The target is a DUF4365 domain-containing protein from Bacteria, a member of a domain family named for its unknown function; the chain shown may be one domain of a longer protein.

Target sequence: MQLTRQIGEHLVAAELGRRGYLAAPFAGNVPMFDLLAADARGYSIPVQVKAINGGSWQFSADKFLEIVTENGTQEVRGRITLLNPELVCIFVVLKGLGRDEFYIFQLRDLQDHCELVYKPRGPGSKNPTSFHCAVSPKEFERFRDNWDLLERAFEAMQSTGSPLLWD

The binding site combines an exposed strand edge (Ala38 to Pro46) with a largely nonpolar surface formed by Leu22 to Pro25, the loop from Phe26 to Phe33, Leu36 and, from a helix, Met157. Polar groups at Arg41, Ser44, Asn84 and Glu86 lie among these residues. The binder is an 83-residue minibinder, and its second and third helices supply most of the starting contacts.

Starting binder sequence: HLKKLRKKIKRLYKKLSPEQKKIARRLIKTADKIFKKYGIYKYNKNDGFYPSDIFSKDGYDPDKVTEERLRVIIKLLEQLLDQ

This is the structural model for those sequences.
Amino acid sequence: MQLTRQIGEHLVAAELGRRGYLAAPFAGNVPMFDLLAADARGYSIPVQVKAINGGSWQFSADKFLEIVTENGTQEVRGRITLLNPELVCIFVVLKGLGRDEFYIFQLRDLQDHCELVYKPRGPGSKNPTSFHCAVSPKEFERFRDNWDLLERAFEAMQSTGSPLLWD
Amino acid sequence: HLKKLRKKIKRLYKKLSPEQKKIARRLIKTADKIFKKYGIYKYNKNDGFYPSDIFSKDGYDPDKVTEERLRVIIKLLEQLLDQ
């Protein structure tokens, strides 16, 4: 294992700290997100982090799309209903000290990309059970340094009004 | 082990100013809302937190999930105190 994942999470936590947020990554026993961030008022949001040294961020299309195999061919039957489509994602390109790049978007944006670009495996596919999908920094350039999304996410947490859930 | 982490949260909370205590309560409340939304714990009236049984069959130990939540809350409170 390269240190890519660990470096990415620490870089995100540090960048959030420089921007006035509280941030703490989990040790790895939480499968849905990688760290918790909080603003100055105390509202918390979950954050998913992914890092690369080059190329594209990899993920599985079956997390976003309902895919079934019929007659040796994959078919996309629709979208998976996301538990939290507003989940903030901060993806990182490791370029060295002071040149690292951050791309900030919501999980629904990744689902939209997946739906747009994923090609279901056809007849004779060497890997008919593969759900491999990817997104490049170039494809997601519009999300580069999109830090304003965090403020919208904290405002959404303030507005949801779910005060009774503790019981 | 969980008792030790809960005691540390109590100690950190006592060090906070009245304004910081308000922030800490909101931080803890919204963190719990997040964990509940993802189904990674069930509410435990005695602790105010509970492990999620939705993920227990996927290899998640409810006590380990609770430990992770408490450790993150501790880190966030330490950062709040340090401001």

All structures and binding effects described here are computed estimates, and only experiments could confirm them. Each round applies its substitutions to the best design so far.

The first round tests p.Arg26Gln/Gln79Glu. Following this pair, the complex with the target is predicted to be much less stable, and the starting design is retained. Arg26, on helix 2, uses its side chain to hydrogen-bond the backbone of the target's Arg41 and also lies against Gly42 and Tyr43. Gln26 still touches all three but loses the hydrogen bond. On helix 3, Glu79 keeps the bond to the backbone of Ala23 but no longer touches Leu22. The shorter, uncharged Gln26 probably reaches the strand edge less well, though the two changes are not separated.

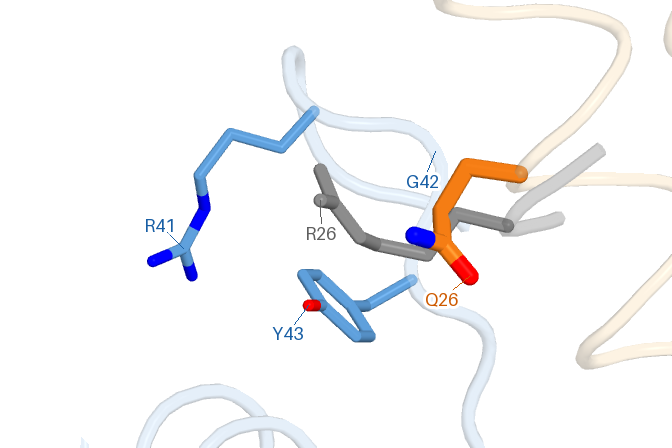
Close-up of p.Arg26Gln beside the target's Arg41, Gly42 and Tyr43, with the old side chain in gray, the new one in orange and the target residues in blue. Here and below, any dashes link polar atoms that lie close in one sampled model; the text follows the consensus of the predictions, so the two can differ.

The next round tests p.Phe35Ala/Tyr60Glu. There is reason to expect, from the model, that this pair makes binding to the target weaker, so it is not carried forward. Phe35, on helix 2, sits against the target's Phe26 and Phe33, while Tyr60, in a loop, covers Pro31. Both contacts vanish. Alanine is probably too small to fill the space left by the aromatic ring, but the share owed to each substitution is unknown.

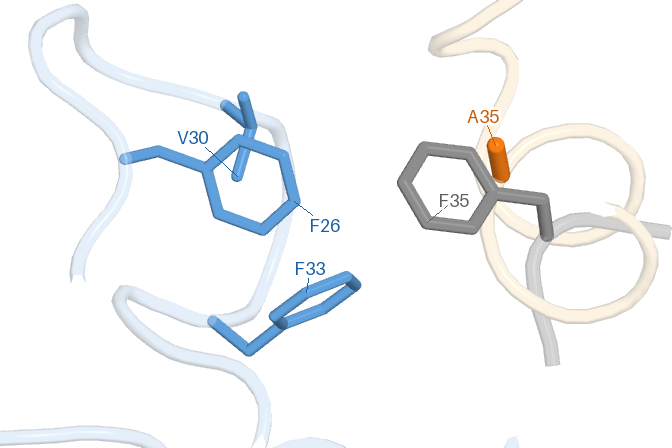
Close-up of p.Phe35Ala near the target's Phe26, Val30 and Phe33.

Helix 3 is the subject of p.Glu68Asn/Leu76Asn. On this prediction, the pair would make binding much weaker, and the best design so far is unchanged. The Glu68 side chain hydrogen-bonds the backbone of Ala27 and lies over Ala27 and Val30; Asn68 retains only marginal contact with the Ala27 to Asn29 stretch. Leu76 nestles among Leu22, Ala23, Ala24 and Leu36, where Asn76 makes only slight contact. A likely contributor is the polar asparagine replacing leucine on a nonpolar surface.

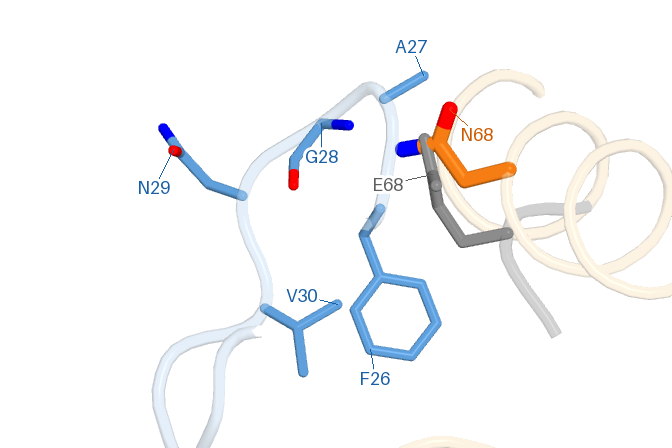
Close-up of p.Glu68Asn near the target's Phe26, Ala27, Gly28, Asn29 and Val30.

Entry p.Asp32Tyr/Glu68Phe — predicted effect: unfavorable for binding. The pair is set aside. Asp32, on helix 2, has only a glancing contact with the target's Trp166, and Tyr32 has none. Phe68 gains Phe26 and keeps Val30, but the hydrogen bond to the backbone of Ala27 is gone, as is the contact between the binder's Phe35 and Phe26. Phenylalanine cannot replace the hydrogen bond made by the glutamate side chain, which may outweigh the added nonpolar contact.

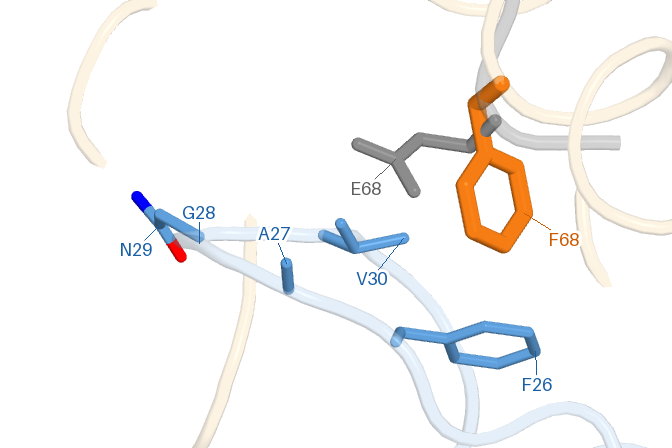
Close-up of p.Glu68Phe near the target's Phe26, Ala27, Gly28, Asn29 and Val30.

The following round tests p.Ile34Arg/Lys64Leu. The complex formed by the target and the binder bearing this pair is likely much looser than with the running best, which stays in place. Ile34, on helix 2, is surrounded by the target's Phe33, Leu36, Ser44, Ile45, Pro46 and Met157; Lys64, on helix 3, only grazes Asn29. The new complex is not modelled reliably enough to compare contacts. Placing a charged arginine in this mostly nonpolar pocket is a plausible cause.

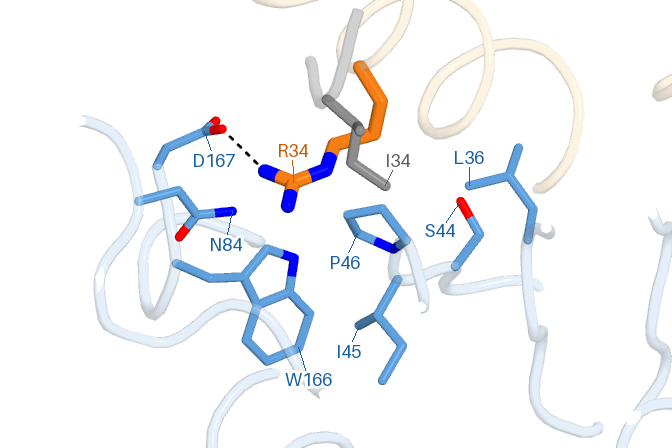
Close-up of p.Ile34Arg with the target's Leu36, Ser44, Ile45, Pro46, Asn84, Trp166 and Asp167.

The entry for p.Lys36Arg/Tyr38Trp lists its predicted effect on binding as null, and the best design so far is kept. Lys36, on helix 2, has no settled partner on the target, whereas Arg36 forms a salt bridge with Asp167. Trp38 keeps Tyr38's contacts with Met32, Phe33, Leu83 and Asn84 but gives up Pro46. One large aromatic side chain seems able to stand in for another here.

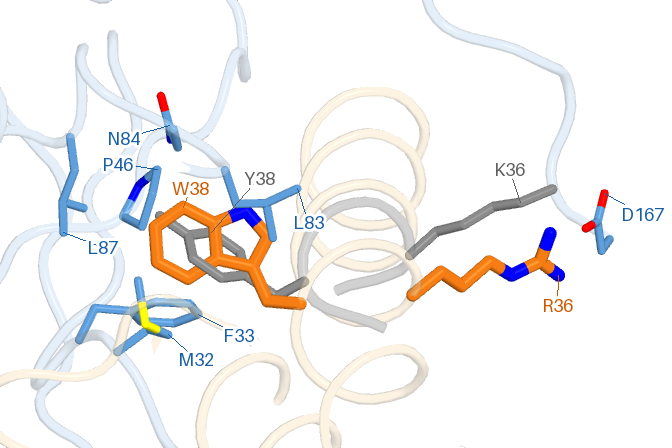
Close-up of p.Lys36Arg/Tyr38Trp with the target's Met32, Phe33, Pro46, Leu83, Asn84, Leu87 and Asp167.

Two neighbors on helix 2 change in p.Thr30Leu/Ala31Leu. Following this pair, the complex with the target is predicted to be much less stable, and the pair is dropped. The Thr30 side chain hydrogen-bonds the backbones of Gly42 and Ser44 and the Ser44 side chain, and also touches Tyr43, Ser44 and Met157. Leu30 retains only Tyr43. Leu31 gains firmer contact with Leu36, but the binder's Leu27 loses its backbone hydrogen bonds to Gly42 and Ser44. Leucine's inability to hydrogen-bond through its side chain probably matters at position 30.

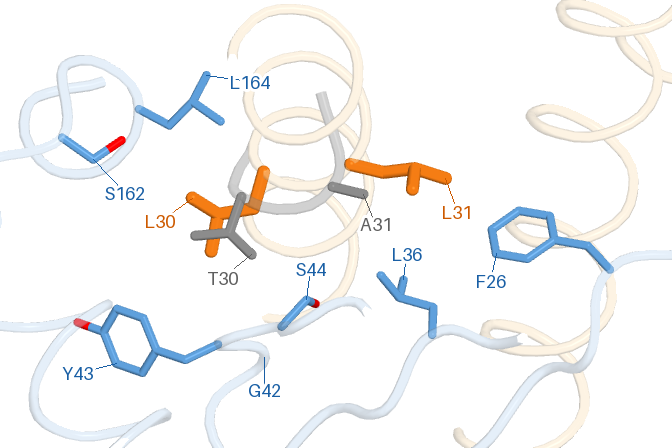
Close-up of p.Thr30Leu/Ala31Leu with the target's Phe26, Leu36, Gly42, Tyr43, Ser44, Ser162 and Leu164.

The next pair is p.Thr30His/Val72Leu. There is reason to expect, again from prediction, that it makes binding to the target much weaker; the best design so far stands. His30 touches Tyr43, Met157 and Trp166, yet the hydrogen bonds of Thr30 to Gly42 and Ser44 are absent. Leu72, on helix 3, keeps the contacts of Val72 with Ala24, Phe26 and Leu36. The bulkier histidine may fit poorly against the strand edge, although a contribution from Leu72 cannot be excluded.

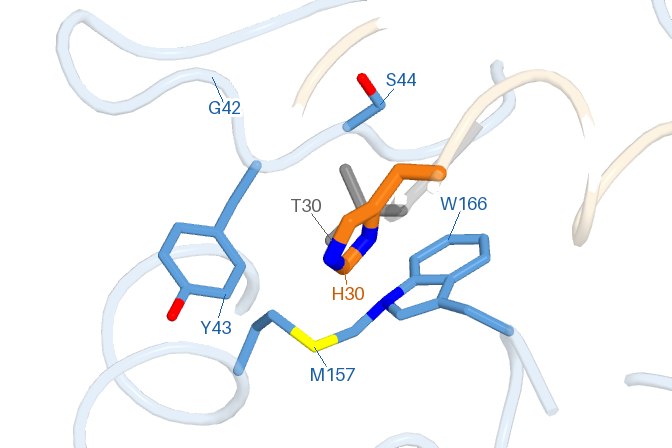
Close-up of p.Thr30His with the target's Gly42, Tyr43, Ser44, Met157 and Trp166.

Two loop residues are replaced in p.Tyr43Arg/Phe49Gln. On this prediction, the pair would make binding stronger, and the design carrying it becomes the best so far. None of the four side chains, old or new, has a settled contact with the target. The modelled pose shifts, and the binder's Tyr50 now meets Pro31. That single gain does not clearly explain the result.

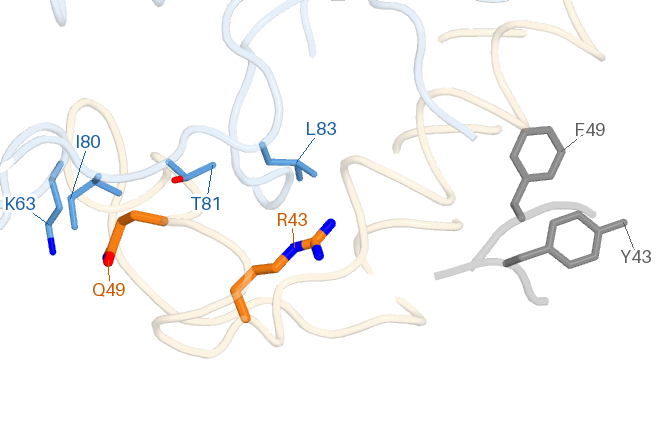
Close-up of p.Tyr43Arg/Phe49Gln near the target's Lys63, Ile80, Thr81 and Leu83, with the old binder laid onto the new pose.

Entry p.Phe35Leu/Lys64Ile — predicted effect: strongly unfavorable for binding. The pair is not kept. In the current best design Phe35 touches the target's Phe26, Val30 and Phe33; Leu35 keeps the two phenylalanines and loses Val30. Ile64 no longer reaches Asn29, and contacts made by Thr30, Tyr38 and Tyr50 elsewhere are also lost. Leucine lacks the aromatic ring that probably suits this phenylalanine-rich patch, but Ile64 may share the blame.

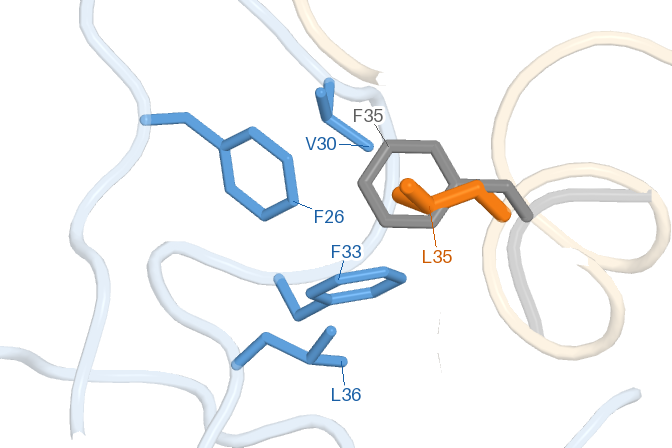
Close-up of p.Phe35Leu with the target's Phe26, Val30, Phe33 and Leu36.

The next round tests p.Leu27Ile/Tyr50Phe. The complex formed by the target and the binder bearing this pair is likely tighter than with the running best, and this design replaces it. Ile27, on helix 2, keeps the contacts of Leu27 with Ala38 and Gly42 and the backbone hydrogen bond with Gly42, and its backbone also bonds to Ser44. Phe50, in a loop, loses Tyr50's contact with Pro31, while Glu68 gains Phe26. The extra backbone bond may help, but the pair was not split.

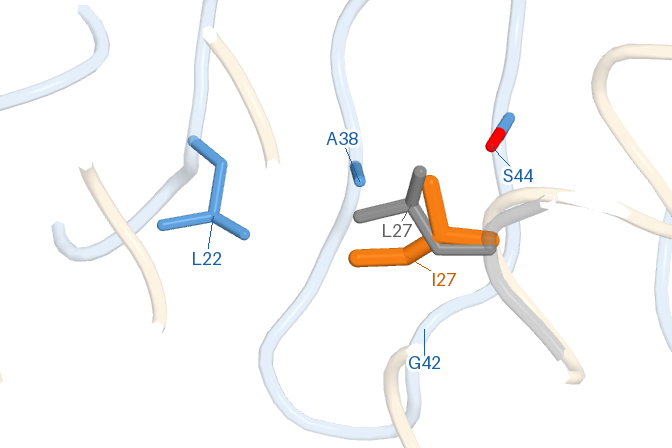
Close-up of p.Leu27Ile with the target's Leu22, Ala38, Gly42 and Ser44.

The entry for p.Lys36Asn/Pro51Leu lists its predicted effect on binding as unfavorable, and the best design so far is retained. Neither Lys36 nor Asn36 has a settled contact with the target, and Pro51, in a loop, merely brushes Thr81, which Leu51 does not. Elsewhere, Thr30 loses Met157, and Lys37 loses its salt bridge with Glu86. These indirect losses may contribute, but the contacts do not show which substitution causes them.

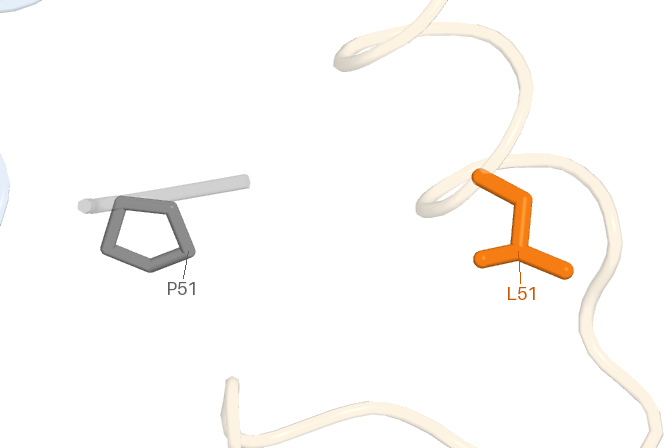
Close-up of p.Pro51Leu, with the old binder laid onto the new pose and no target residue close enough to be drawn.

Position 34 returns in p.Ile34Thr/Pro51Leu. Following this pair, the complex with the target is predicted to be equally stable, so the best design so far is not replaced. Thr34 keeps Phe33 and Pro46 but gives up Leu36, Ser44, Ile45 and Met157, and Phe55 loses Lys50. In exchange, the backbone of Ala31 hydrogen-bonds Ser44. This gain may offset part of the lost contact.

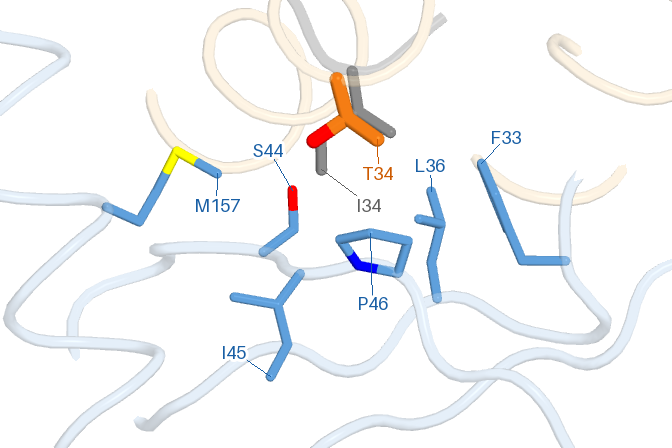
Close-up of p.Ile34Thr with the target's Phe33, Leu36, Ser44, Ile45, Pro46 and Met157.

The same threonine appears in p.Ile34Thr/Tyr38Phe. There is reason to expect, on the computed evidence, that this pair makes binding to the target neither stronger nor weaker, and it is not carried forward. Thr34 has the same reduced contacts, and the backbone bond from Ala31 to Ser44 forms again. Phe38 keeps Met32, Phe33, Leu83 and Asn84 but loses Pro46 and the hydrogen bond to Asn84. The retained aromatic ring probably preserves most of what position 38 provides.

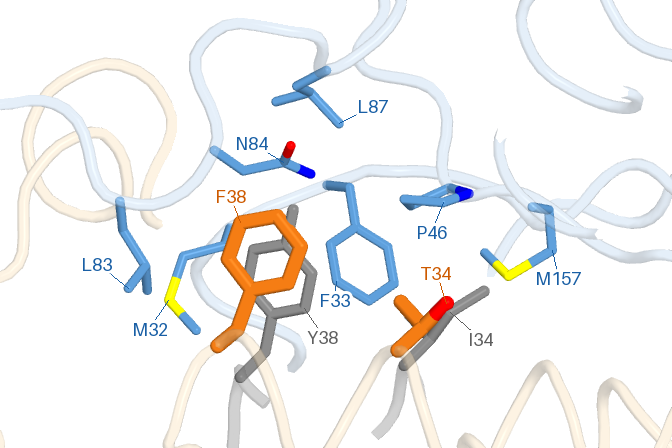
Close-up of p.Ile34Thr/Tyr38Phe with the target's Met32, Phe33, Pro46, Leu83, Asn84, Leu87 and Met157.

A further round tests p.Ile34Thr/Lys36Asn. On this prediction, the pair would make binding no different, and the best design so far remains. Thr34 again keeps only Phe33 and Pro46, and position 36 still lacks a settled partner. Ala31's backbone bonds to Ser44, Phe35 reaches Val30, and the binder's Ile40 reaches Phe33. These small gains may balance the contacts lost at position 34.

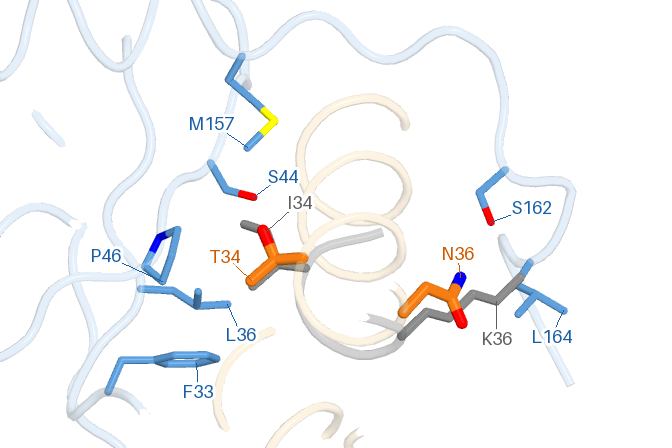
Close-up of p.Ile34Thr/Lys36Asn with the target's Phe33, Leu36, Ser44, Pro46, Met157, Ser162 and Leu164.

Entry p.Tyr38Lys/Phe55Trp — predicted effect: unfavorable for binding. The pair is discarded. Lys38 loses every contact of Tyr38, including the hydrogen bond to Asn84. Phe55, in a loop, lies among Gln48, Lys50, Phe91 and Leu110, and Trp55 holds none of them. The Lys37 salt bridge with Glu86 also disappears. Lysine has no aromatic ring to replace that of Tyr38, a likely part of the cause, while the larger Trp55 may not fit its site.

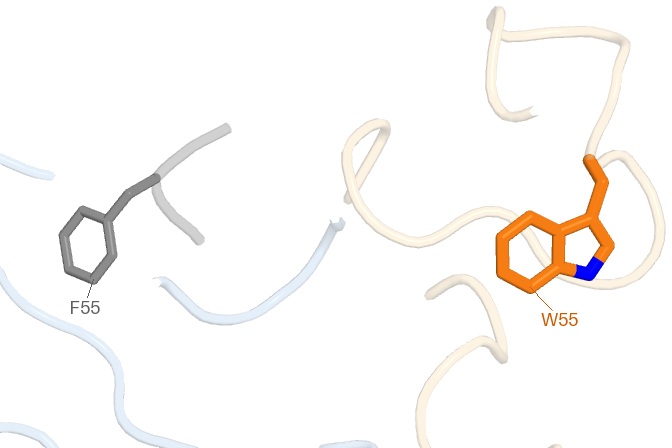
Close-up of p.Phe55Trp, with the old binder laid onto the new pose and no target residue close enough to be drawn.

The last round tests p.Ile34Leu/Leu80Phe. The complex formed by the target and the binder bearing this pair is likely much looser than with the running best, which therefore stands. Leu34 keeps Leu36 and Pro46 but loses Phe33, Ser44, Ile45 and Met157. At position 80, on helix 3, both side chains only graze Leu22. Ile27 loses Ala38 and its backbone bond to Ser44, and Phe35 loses Phe33. Leucine branches farther from the backbone than isoleucine or threonine, which may explain a poorer fit, but Phe80 could also contribute.

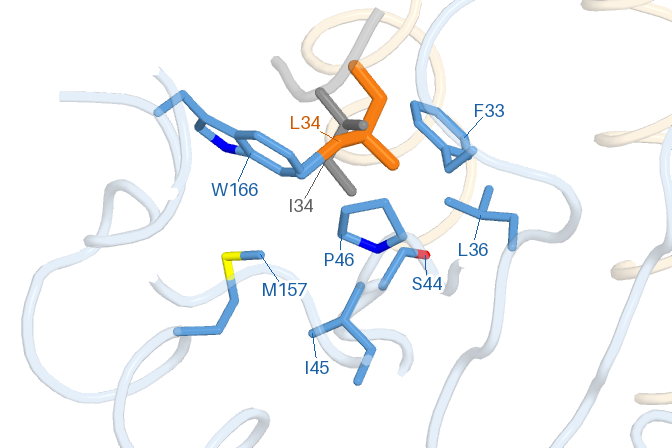
Close-up of p.Ile34Leu with the target's Phe33, Leu36, Ser44, Ile45, Pro46, Met157 and Trp166.

The overall best design is the one that gained p.Leu27Ile/Tyr50Phe on top of p.Tyr43Arg/Phe49Gln. Its predicted binding is stronger than that of the starting design.

Final binder sequence: HLKKLRKKIKRLYKKLSPEQKKIARRIIKTADKIFKKYGIYKRNKNDGQFPSDIFSKDGYDPDKVTEERLRVIIKLLEQLLDQ

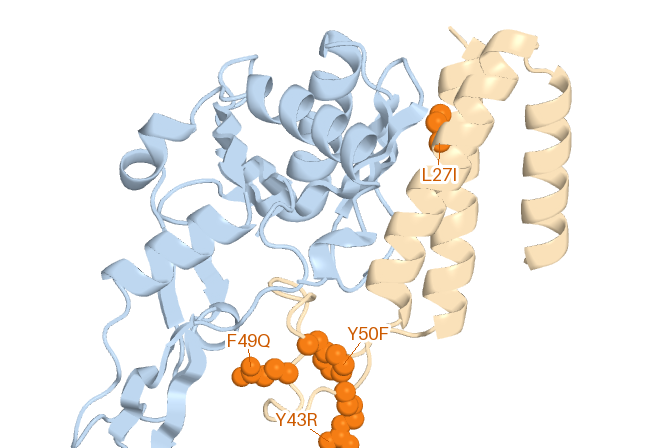
The whole final complex, with the target in pale blue, the binder in pale orange and the side chains that differ from the start shown as orange spheres.

The predictions favor a binder whose helix 2 follows the target's strand edge while helix 3 covers Leu22 to Val30. At position 30, they favor threonine, a small side chain that hydrogen-bonds Gly42 and Ser44; both replacements tried there, leucine and histidine, came in pairs that fared far worse. Position 26 appears to want a long, charged arginine, and position 27 accepts isoleucine, whose backbone bonds along the same edge. Position 34 suits isoleucine and tolerates threonine, whereas the pairs containing arginine or leucine did poorly. Positions 35 and 38 favor aromatic side chains: phenylalanine at 35, and tyrosine, tryptophan or phenylalanine at 38. On helix 3, glutamate at 68 and leucine at 76 look worth keeping, the first for its hydrogen bond to Ala27 and the second for its nonpolar contacts. In the loops, phenylalanine at 55 appears preferable to tryptophan, and the gain from arginine at 43 with glutamine at 49 has no clear explanation in the contacts. What to avoid is charge in the pocket around position 34, loss of the aromatic rings at 35 and 38, and loss of the hydrogen bonds at 30. Because every round changed two residues at once, each of these preferences remains provisional.